Mutations in a nanobody modelled against a Romboutsia XRE-family domain

Target, the helix-turn-helix domain of an XRE-family DNA-binding transcriptional regulator from Romboutsia: MTKELRKLRTDFDYTQSDLAELLGLKQTSSYSRKENGKVAFSIEEVKKLKQIFKLSTEDVVKIFLN

Starting nanobody: QVQLQESGGGLVQAGGSLRLSCKASGITLSFYRVTWYRQAPGKERELVALILKNGNKNTVDSVKGRFTISRDNVQNTVYLEMNNLKPEDTAVYYCNARRRPDSEQYWGQGTQVTVSS

The predicted pose of the binder on its target:
């Protein structure tokens, strides 16, 4: 998850701050802890990330459920 | 010299519409990611919408369905169309441009949007 998500973010040229704000997180560090695997994403956050990165359902399973 | 100039702000009644413009000189905006931020009195500046170099767009949930970001490469301008405005949308709106997340940023001076109830 961590490597795949970091690659997606950098390939799309998002900052961690961008994603924190798009997910409604108050602090960039809150996003960073989730991206580094220290805190889980909520289901709602995964739904938003699917839209943000235009992921297929298969991609979501590969990245977030395995 | 790079300059971003916002325009299109003003006073509008709730439910109304405005279109903000961010016109650039000294850079070609189609090579930049462009972000609209806003800052209300006593609050931190917050992201509203962004458009990536490839044309992909996102907005924060509080404005989803109401605000649309777009780019006009001929005019070297990025727009923020704001519909169904609410008093909580009252803020100074800033545009920001950068090539990459770690590159130099360019900021406009801001344009005031005031939504009366």
């Amino acid at each position: 998850m961590t490597k795949e998500l970091r690659k997606l973010r950098t390939d799309f040229d998002y900052t961690q701050s961008d994603l924190a704000e798009l997910l409604g997180l108050k602090q960039t560090s809150s996003y960073s802890r989730k991206e580094n695997g220290k805190v889980a994403f909520s289901i709602e956050e995964v739904k938003k990330l699917k839209q943000i990165f235009k992921l297929s359902t298969e991609d979501v399973v590969k990245i977030f459920l395995n | 010299q790079v300059q971003l100039q916002e325009s299109g702000g003003g006073l509008v009644q709730a439910g109304g519409s405005l279109r903000l413009s961010c016109k650039a000189s000294g850079i070609t905006l189609s090579f930049y990611r462009v972000t609209w931020y806003r800052q209300a009195p006593g609050k931190e500046r917050e992201l509203v919408a962004l458009i990536l170099k490839n044309g992909n767009k996102n907005t924060v949930d509080s404005v989803k369905g109401r605000f649309t970001i777009s780019r006009d490469n001929v005019q070297n301008t990025v727009y923020l169309e704001m519909n169904n405005l609410k008093p909580e949308d009252t803020a100074v709106y800033y545009c920001n441009a950068r090539r990459r997340p770690d590159s130099e940023q360019y900021w406009g001076q801001g344009t005031q949007v005031t939504v009366s109830s």

The site spanned target Thr10 to Thr15, including a loop at Asp13, Tyr14 and Thr15, together with helical Asp18, Glu21, Leu22, Lys48, Gln51 and Ile52 and a further loop residue, Lys54. Numbering is sequential along each chain and follows no antibody scheme. Mutations were in the binder, and the residues they touched are the target's. Nothing was made or assayed, so all structures and binding effects are predictions. Each candidate was built on and compared with the reference, the best design up to that point.

Candidate 1 carried leucine in place of Arg33 (CDR1) and, in CDR2, glutamate in place of Leu50, phenylalanine in place of Leu52 and isoleucine in place of Thr59. Arg33 had bonded to target Asp18 and the Asp13 backbone, the leucines had covered Phe12, Tyr14 and Asp18, and Thr59 had grazed Leu22. It came out behind in the prediction. No reliable pose emerged, perhaps because Glu50 brought a negative charge toward target Asp18.

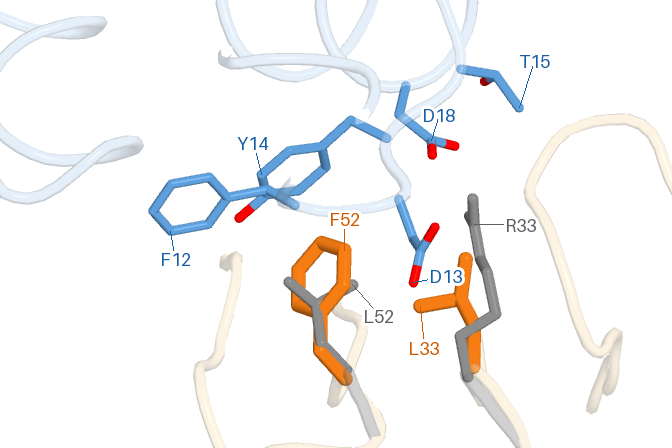
Phenylalanine in place of Leu52 and leucine in place of Arg33, overlaid on the reference pose near target Phe12 to Asp18, with old side chains gray, new ones orange and target residues blue. Throughout, dashed lines are the polar contacts of just the one model drawn; the discussion ignores those that don't recur across predictions.

Candidate 2 had glutamine in place of Leu52, which lay against target Phe12 and Tyr14, and arginine in place of CDR2 Asn56, which brushed Phe12 and Lys54. The modelled interaction got weaker. The binding geometry was uncertain, and neither mutation could be singled out.

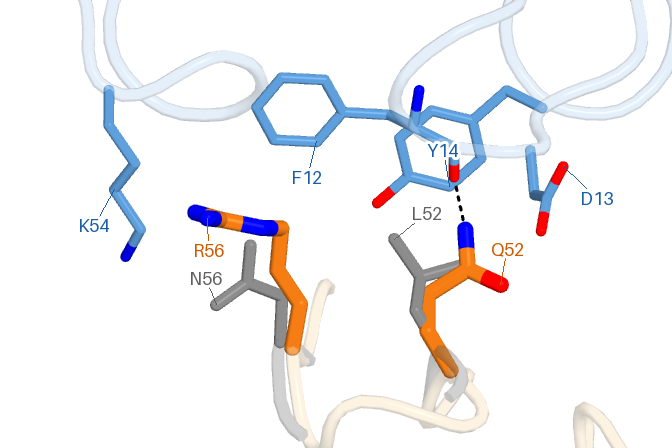
Glutamine in place of Leu52 and arginine in place of Asn56, near target Phe12, Tyr14 and Lys54.

Candidate 3 combined aspartate in place of Asn54 and glutamine in place of Asn58 (CDR2) with leucine in place of Arg99 and glycine in place of Arg100 (CDR3). Only Asn58 had steady contacts, hydrogen-bonding to target Tyr14 and resting on Leu22. The prediction was essentially level, and the reference stayed. Gln58 kept that bond and packed against Tyr14, Leu22 and Ile52, suggesting that either amide could serve.

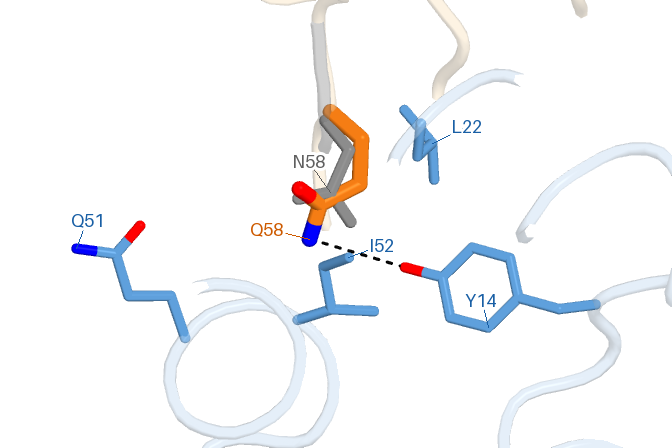
Glutamine in place of Asn58, with target Tyr14, Leu22, Gln51 and Ile52.

Candidate 4 put proline in place of Leu50, which covered target Tyr14 and Asp18, and asparagine in place of Thr59, at the edge of Leu22. It fell behind in the prediction and had no dependable pose. Proline may have distorted the strand while removing leucine's packing surface.

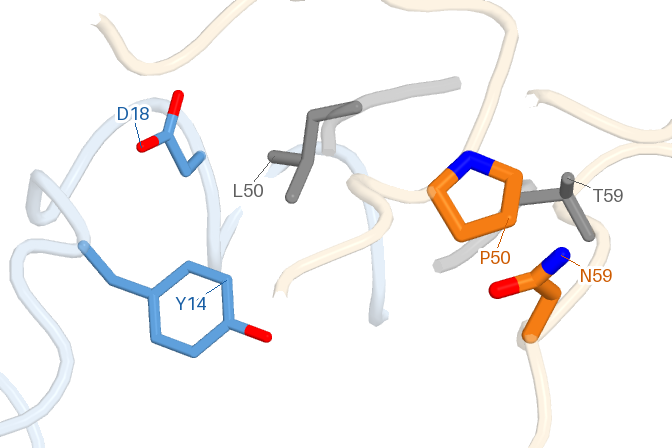
Proline in place of Leu50 and asparagine in place of Thr59, overlaid on the reference pose by target Tyr14 and Asp18.

Candidate 5 had methionine in place of Arg33, the partner of target Asp13 and Asp18, and asparagine in place of Leu52, which contacted Phe12 and Tyr14. The modelled interaction became much stronger, making this the reference. Met33 packed against Asp13 and Tyr14, while Asn52 lay on Phe12 and hydrogen-bonded to its backbone. Binder Asn58, Lys64 and Arg98 gained hydrogen bonds to the target's Ile52 backbone, Gln51 and Asp13 backbone, respectively. The pair apparently seated the whole binder better, with Arg98 taking over a bond from Arg33.

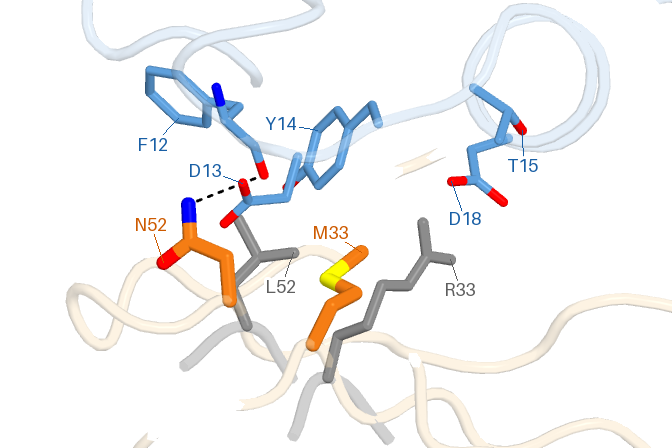
Methionine in place of Arg33 and asparagine in place of Leu52, near target Phe12, Asp13, Tyr14 and Asp18.

In candidate 6, aspartate in place of Asn54 accompanied threonine in place of Lys57, both in CDR2. The old residues had only skimmed target Asp11 and Lys54, respectively. It came out ahead in the prediction, and both mutations were kept. Asp54 remained peripheral, but the Thr57 backbone hydrogen-bonded to target Lys54. Removing a positive charge near that lysine may have eased the approach.

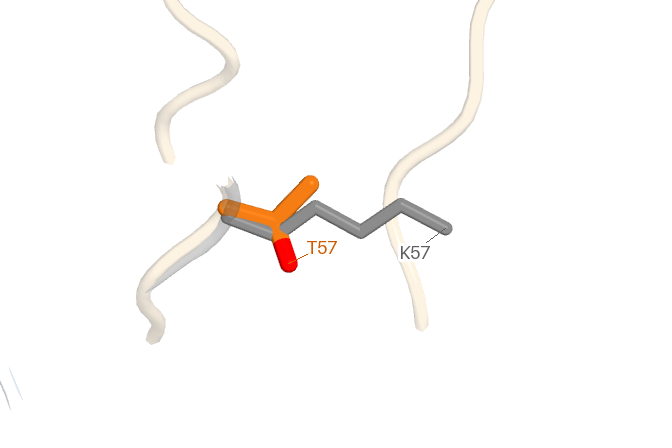
Threonine in place of Lys57, with no target residue close enough to draw.

Candidate 7 carried glycine in place of Asn52, bonded to the target Phe12 backbone, and methionine in place of Asn58, bonded to Tyr14 and the Ile52 backbone. Predicted binding was much weaker. The nanobody took a different pose, with Met58 against a target patch including Ile43, Val46 and Val60. Losing both amides probably removed the bonds that fixed its orientation.

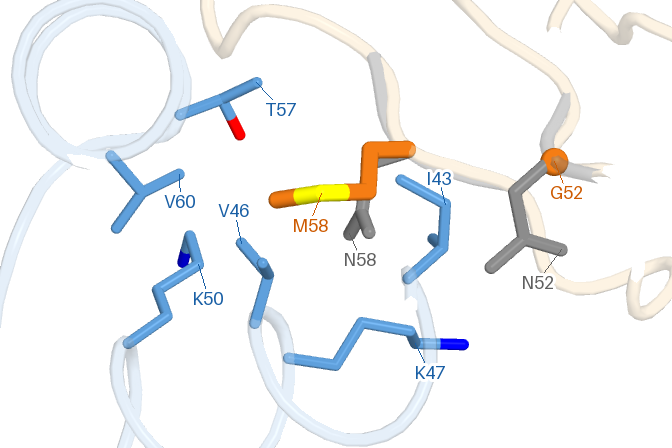
Methionine in place of Asn58 and glycine in place of Asn52, with the binders superimposed near target Ile43, Val46 and Val60.

Candidate 8 introduced histidine in place of Asn52, serine in place of Lys53 and lysine in place of Thr57. These CDR2 residues had engaged the target Phe12 backbone, Asp13 (through a salt bridge) and Lys54, respectively. It finished far behind in the prediction, without a credible pose. Histidine may have been too bulky beside Phe12, though three contacts were altered together.

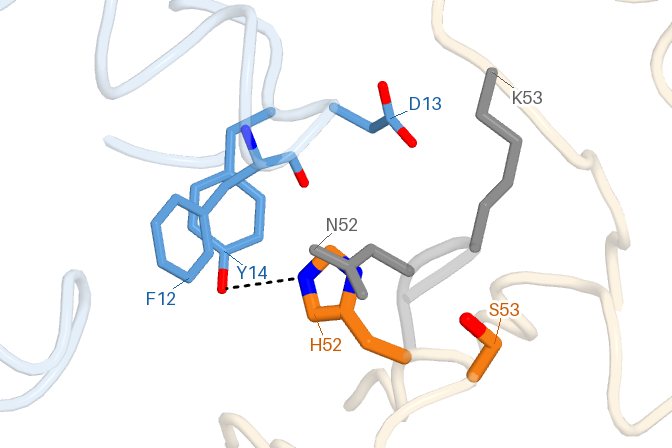
Histidine in place of Asn52 and serine in place of Lys53, near target Phe12, Asp13 and Tyr14.

Candidate 9 had aspartate in place of Phe31, leucine in place of Met33 and threonine in place of Val34 in CDR1, plus threonine in place of Pro101 in CDR3. Met33 and Pro101 had both touched target Asp13 and Tyr14, while the others had no steady partner. The modelled interaction strengthened, and all four entered the reference. Leu33 preserved methionine's packing, the other three made no lasting contact, and binder Lys53 lost its backbone bond to Asp13. These contacts did not explain the gain, but they suggested that Leu33 alone had not undone candidate 1.

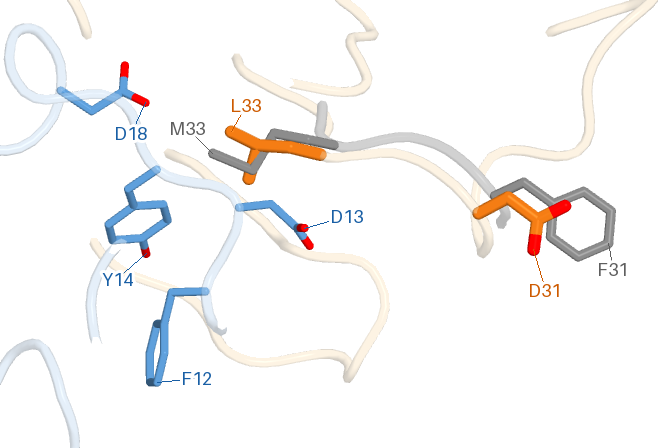
Leucine in place of Met33 and aspartate in place of Phe31, near target Phe12, Asp13, Tyr14 and Asp18.

Candidate 10 combined glutamine in place of Asn56, alanine in place of Thr57, serine in place of Asn58 and histidine in place of CDR3 Arg98. The first three had touched target Phe12, Lys54 and the Tyr14, Leu22 and Ile52 patch, respectively, and Arg98 had formed a salt bridge with Asp18. The modelled interaction weakened greatly, and no pose could be trusted. Serine and histidine probably lacked the reach to reproduce the old bonds.

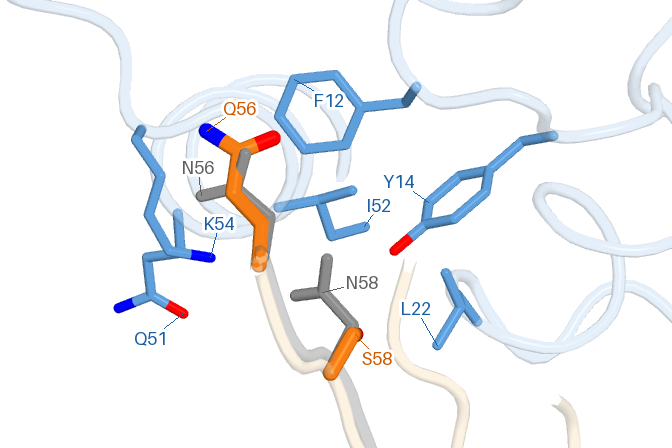
Serine in place of Asn58 and glutamine in place of Asn56, overlaid on the reference pose near target Phe12, Tyr14, Leu22 and Ile52.

Candidate 11 altered CDR3, with leucine in place of Arg99, glycine in place of Arg100 and glycine in place of Ser103. Only Arg100 had reached the target, grazing Thr10 and Tyr14. The prediction put it ahead, and it became the reference. The new residues made almost no contact, but binder Arg98 regained its bond to the Asp13 backbone and Thr101 settled against target Thr10. A more flexible loop may have let these neighbors fit. The same mutations at 99 and 100 had been part of the level candidate 3, so any benefit seemed to depend on context.

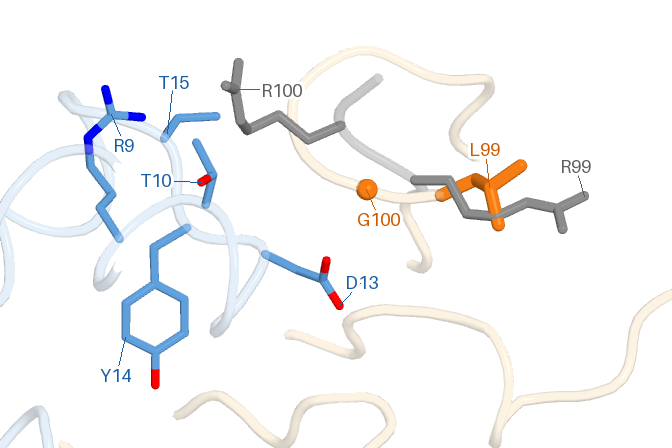
Glycine in place of Arg100 and leucine in place of Arg99, near target Thr10, Asp13 and Tyr14.

Candidate 12 had arginine in place of Lys53, paired with target Asp13, and glycine in place of Asn56, which rested on Phe12. It came out behind in the prediction. Arg53 kept the salt bridge, but Gly56 lost contact and binder Asn52 no longer bonded to the Phe12 backbone. Asn56 may have helped hold that part of CDR2 in position.

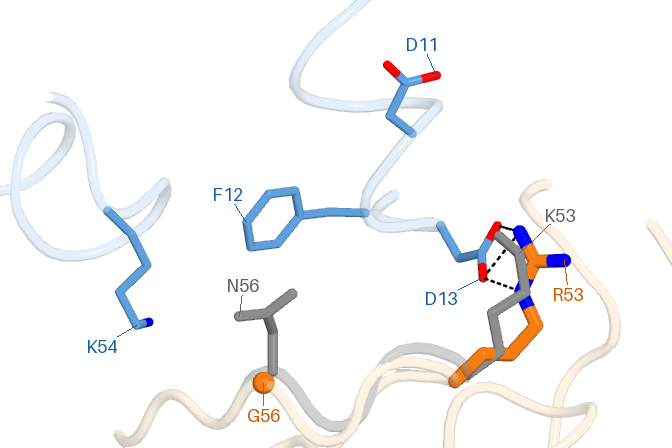
Arginine in place of Lys53 and glycine in place of Asn56, near target Phe12, Asp13 and Lys54.

Candidate 13 carried lysine in place of Leu33, aspartate in place of Asn52 and asparagine in place of Gly100. Leu33 had covered target Asp13 and Tyr14, Asn52 had bonded to the Phe12 backbone, and Gly100 had brushed Asp13. The modelled interaction got far weaker. Lys33 formed a salt bridge with Asp18 and Asp52 bonded to Tyr14, but the binder lost its Phe12 contacts and the Thr57 bond to target Lys54. Aspartate cannot donate a side-chain hydrogen bond to a backbone carbonyl, which may have let CDR2 slip.

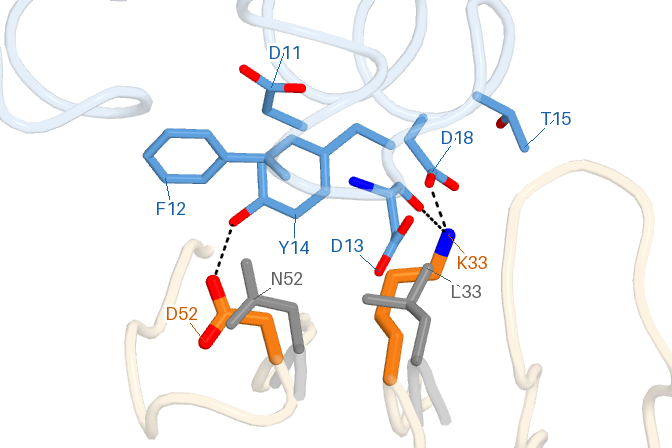
Lysine in place of Leu33 and aspartate in place of Asn52, near target Phe12, Asp13, Tyr14 and Asp18.

Candidate 14 put serine in place of Lys53, the salt-bridge partner of target Asp13, and proline in place of Glu104, a CDR3 residue without steady contacts. Predicted binding hardly moved, and the reference was retained. Ser53 hydrogen-bonded to Asp13, so the charge appeared dispensable, and serine was an unlikely sole cause of the loss in candidate 8.

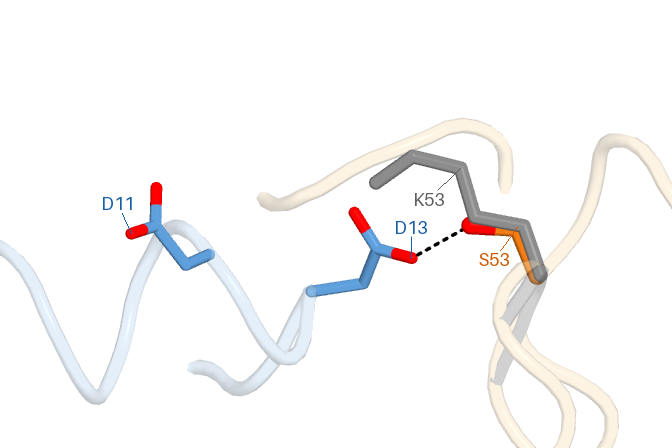
Serine in place of Lys53, with target Asp11 and Asp13.

Candidate 15 had tyrosine in place of Leu50, which lay over target Tyr14, Asp18 and Leu22, and leucine in place of Asn56, against Phe12. It trailed far behind in the prediction. Both new residues kept the old partners, and Tyr50 added a hydrogen bond to Asp18, while binder framework Leu47 shifted from Asp18 to Leu22. Crowding by the ring was possible, but the contacts did not account for so large a loss.

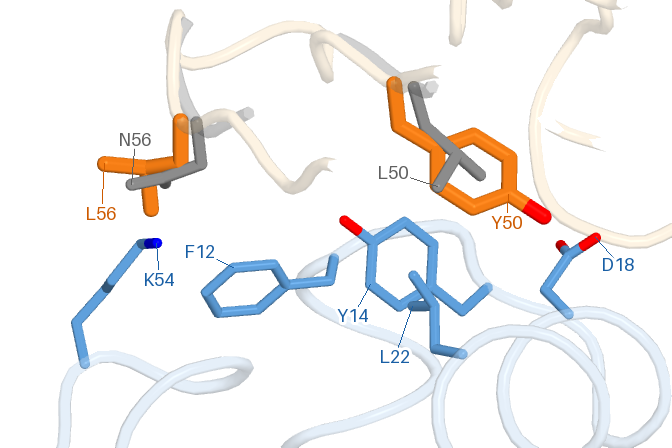
Tyrosine in place of Leu50 and leucine in place of Asn56, near target Phe12, Tyr14, Asp18 and Leu22.

Candidate 16 introduced tyrosine in place of Leu33, which packed against target Asp13 and Tyr14, and histidine in place of Arg98, which bonded to Asp18 and the Asp13 backbone. The modelled interaction was much weaker, and the pose was unresolved. Tyrosine may have been too large, and the shorter, mostly neutral histidine was probably a poor partner for Asp18.

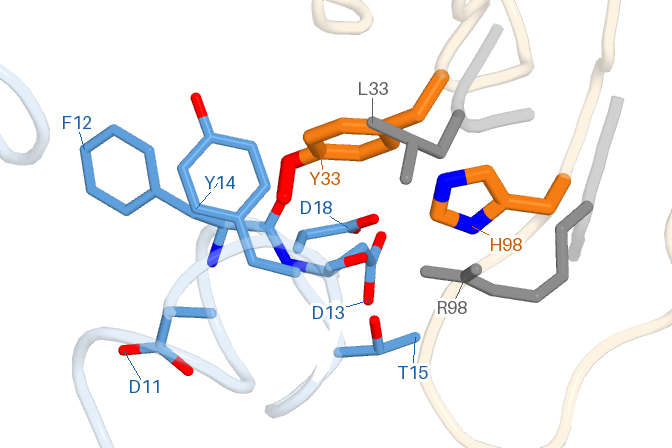
Tyrosine in place of Leu33 and histidine in place of Arg98, near target Asp13, Tyr14 and Asp18.

Candidate 17 carried valine in place of Leu50, over target Tyr14, Asp18 and Leu22, and leucine in place of Lys53, opposite Asp13. The prediction placed it behind. Val50 reached only Tyr14, and Leu53 touched Asp13 without a polar bond. Reduced packing and an unpartnered carboxylate could both have contributed.

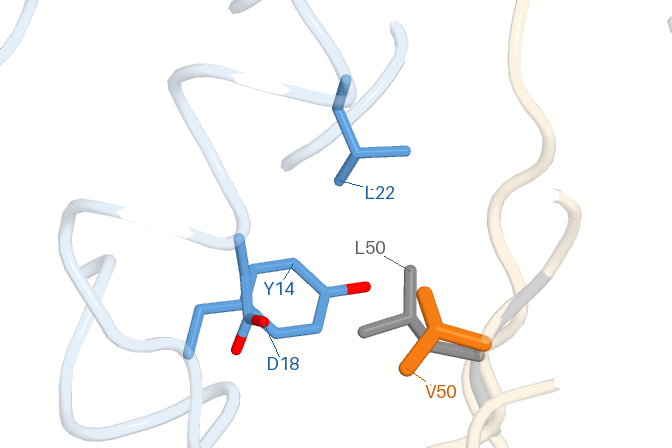
Valine in place of Leu50, with target Tyr14, Asp18 and Leu22.

Candidate 18 combined glycine in place of Leu50, arginine in place of Asn56 and arginine in place of Asn58. Together the old residues had covered target Phe12, Tyr14, Asp18, Leu22 and Ile52. The modelled interaction weakened sharply, leaving no convincing pose. Glycine probably opened a gap, while the arginines brought bulk and charge to a largely nonpolar surface.

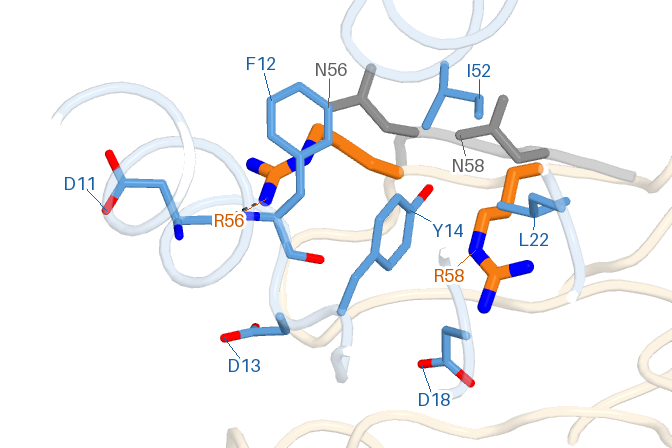
Arginine in place of both Asn58 and Asn56, near target Phe12, Tyr14, Leu22 and Ile52.

Candidate 11 was the best overall, far ahead of the start in the prediction and with a confidently modelled interface. It held the mutations accumulated through candidates 5, 6, 9 and 11.

Final nanobody: QVQLQESGGGLVQAGGSLRLSCKASGITLSDYLTTWYRQAPGKERELVALINKDGNTNTVDSVKGRFTISRDNVQNTVYLEMNNLKPEDTAVYYCNARLGTDGEQYWGQGTQVTVSS

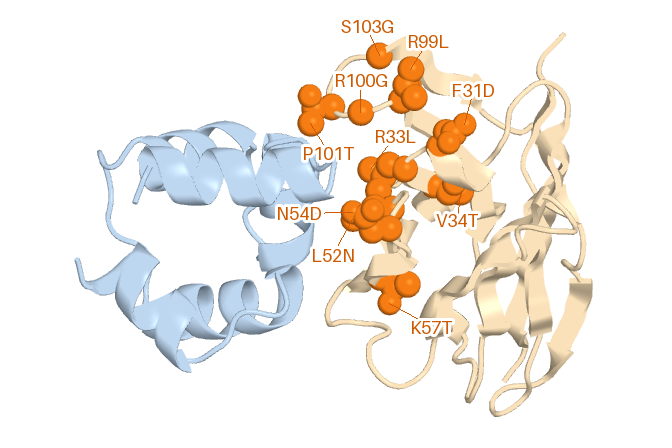
The final complex, with the target pale blue, the binder pale orange and side chains that differ from the start as orange spheres.

The predictions favored medium-sized nonpolar side chains around target Tyr14, with leucine or methionine at binder position 33 and leucine at 50. Around these they favored small polar residues, namely Asn52 bonded to the Phe12 backbone, Asn56 resting on Phe12, Thr57 bonded through its backbone to target Lys54, and an amide at 58 bonded to Tyr14. Target Asp13 suited a hydrogen-bond donor at 53, and Asp18 suited the long, positive Arg98. Binder framework Leu47 and Asp61, never varied, held target Glu21 and Lys48.

Because mutations came in groups, the features to avoid are inferences. The predictions disfavored candidates with aromatic rings at 33, 50 or 52, lysine at 33, a smaller or acidic residue at 50, any replacement of Asn52 or Asn56, a non-amide at 58, or histidine at 98. New salt bridges and hydrogen bonds did not by themselves improve predicted binding, which tended to be best when nonpolar packing and bonds to the target backbone were preserved together.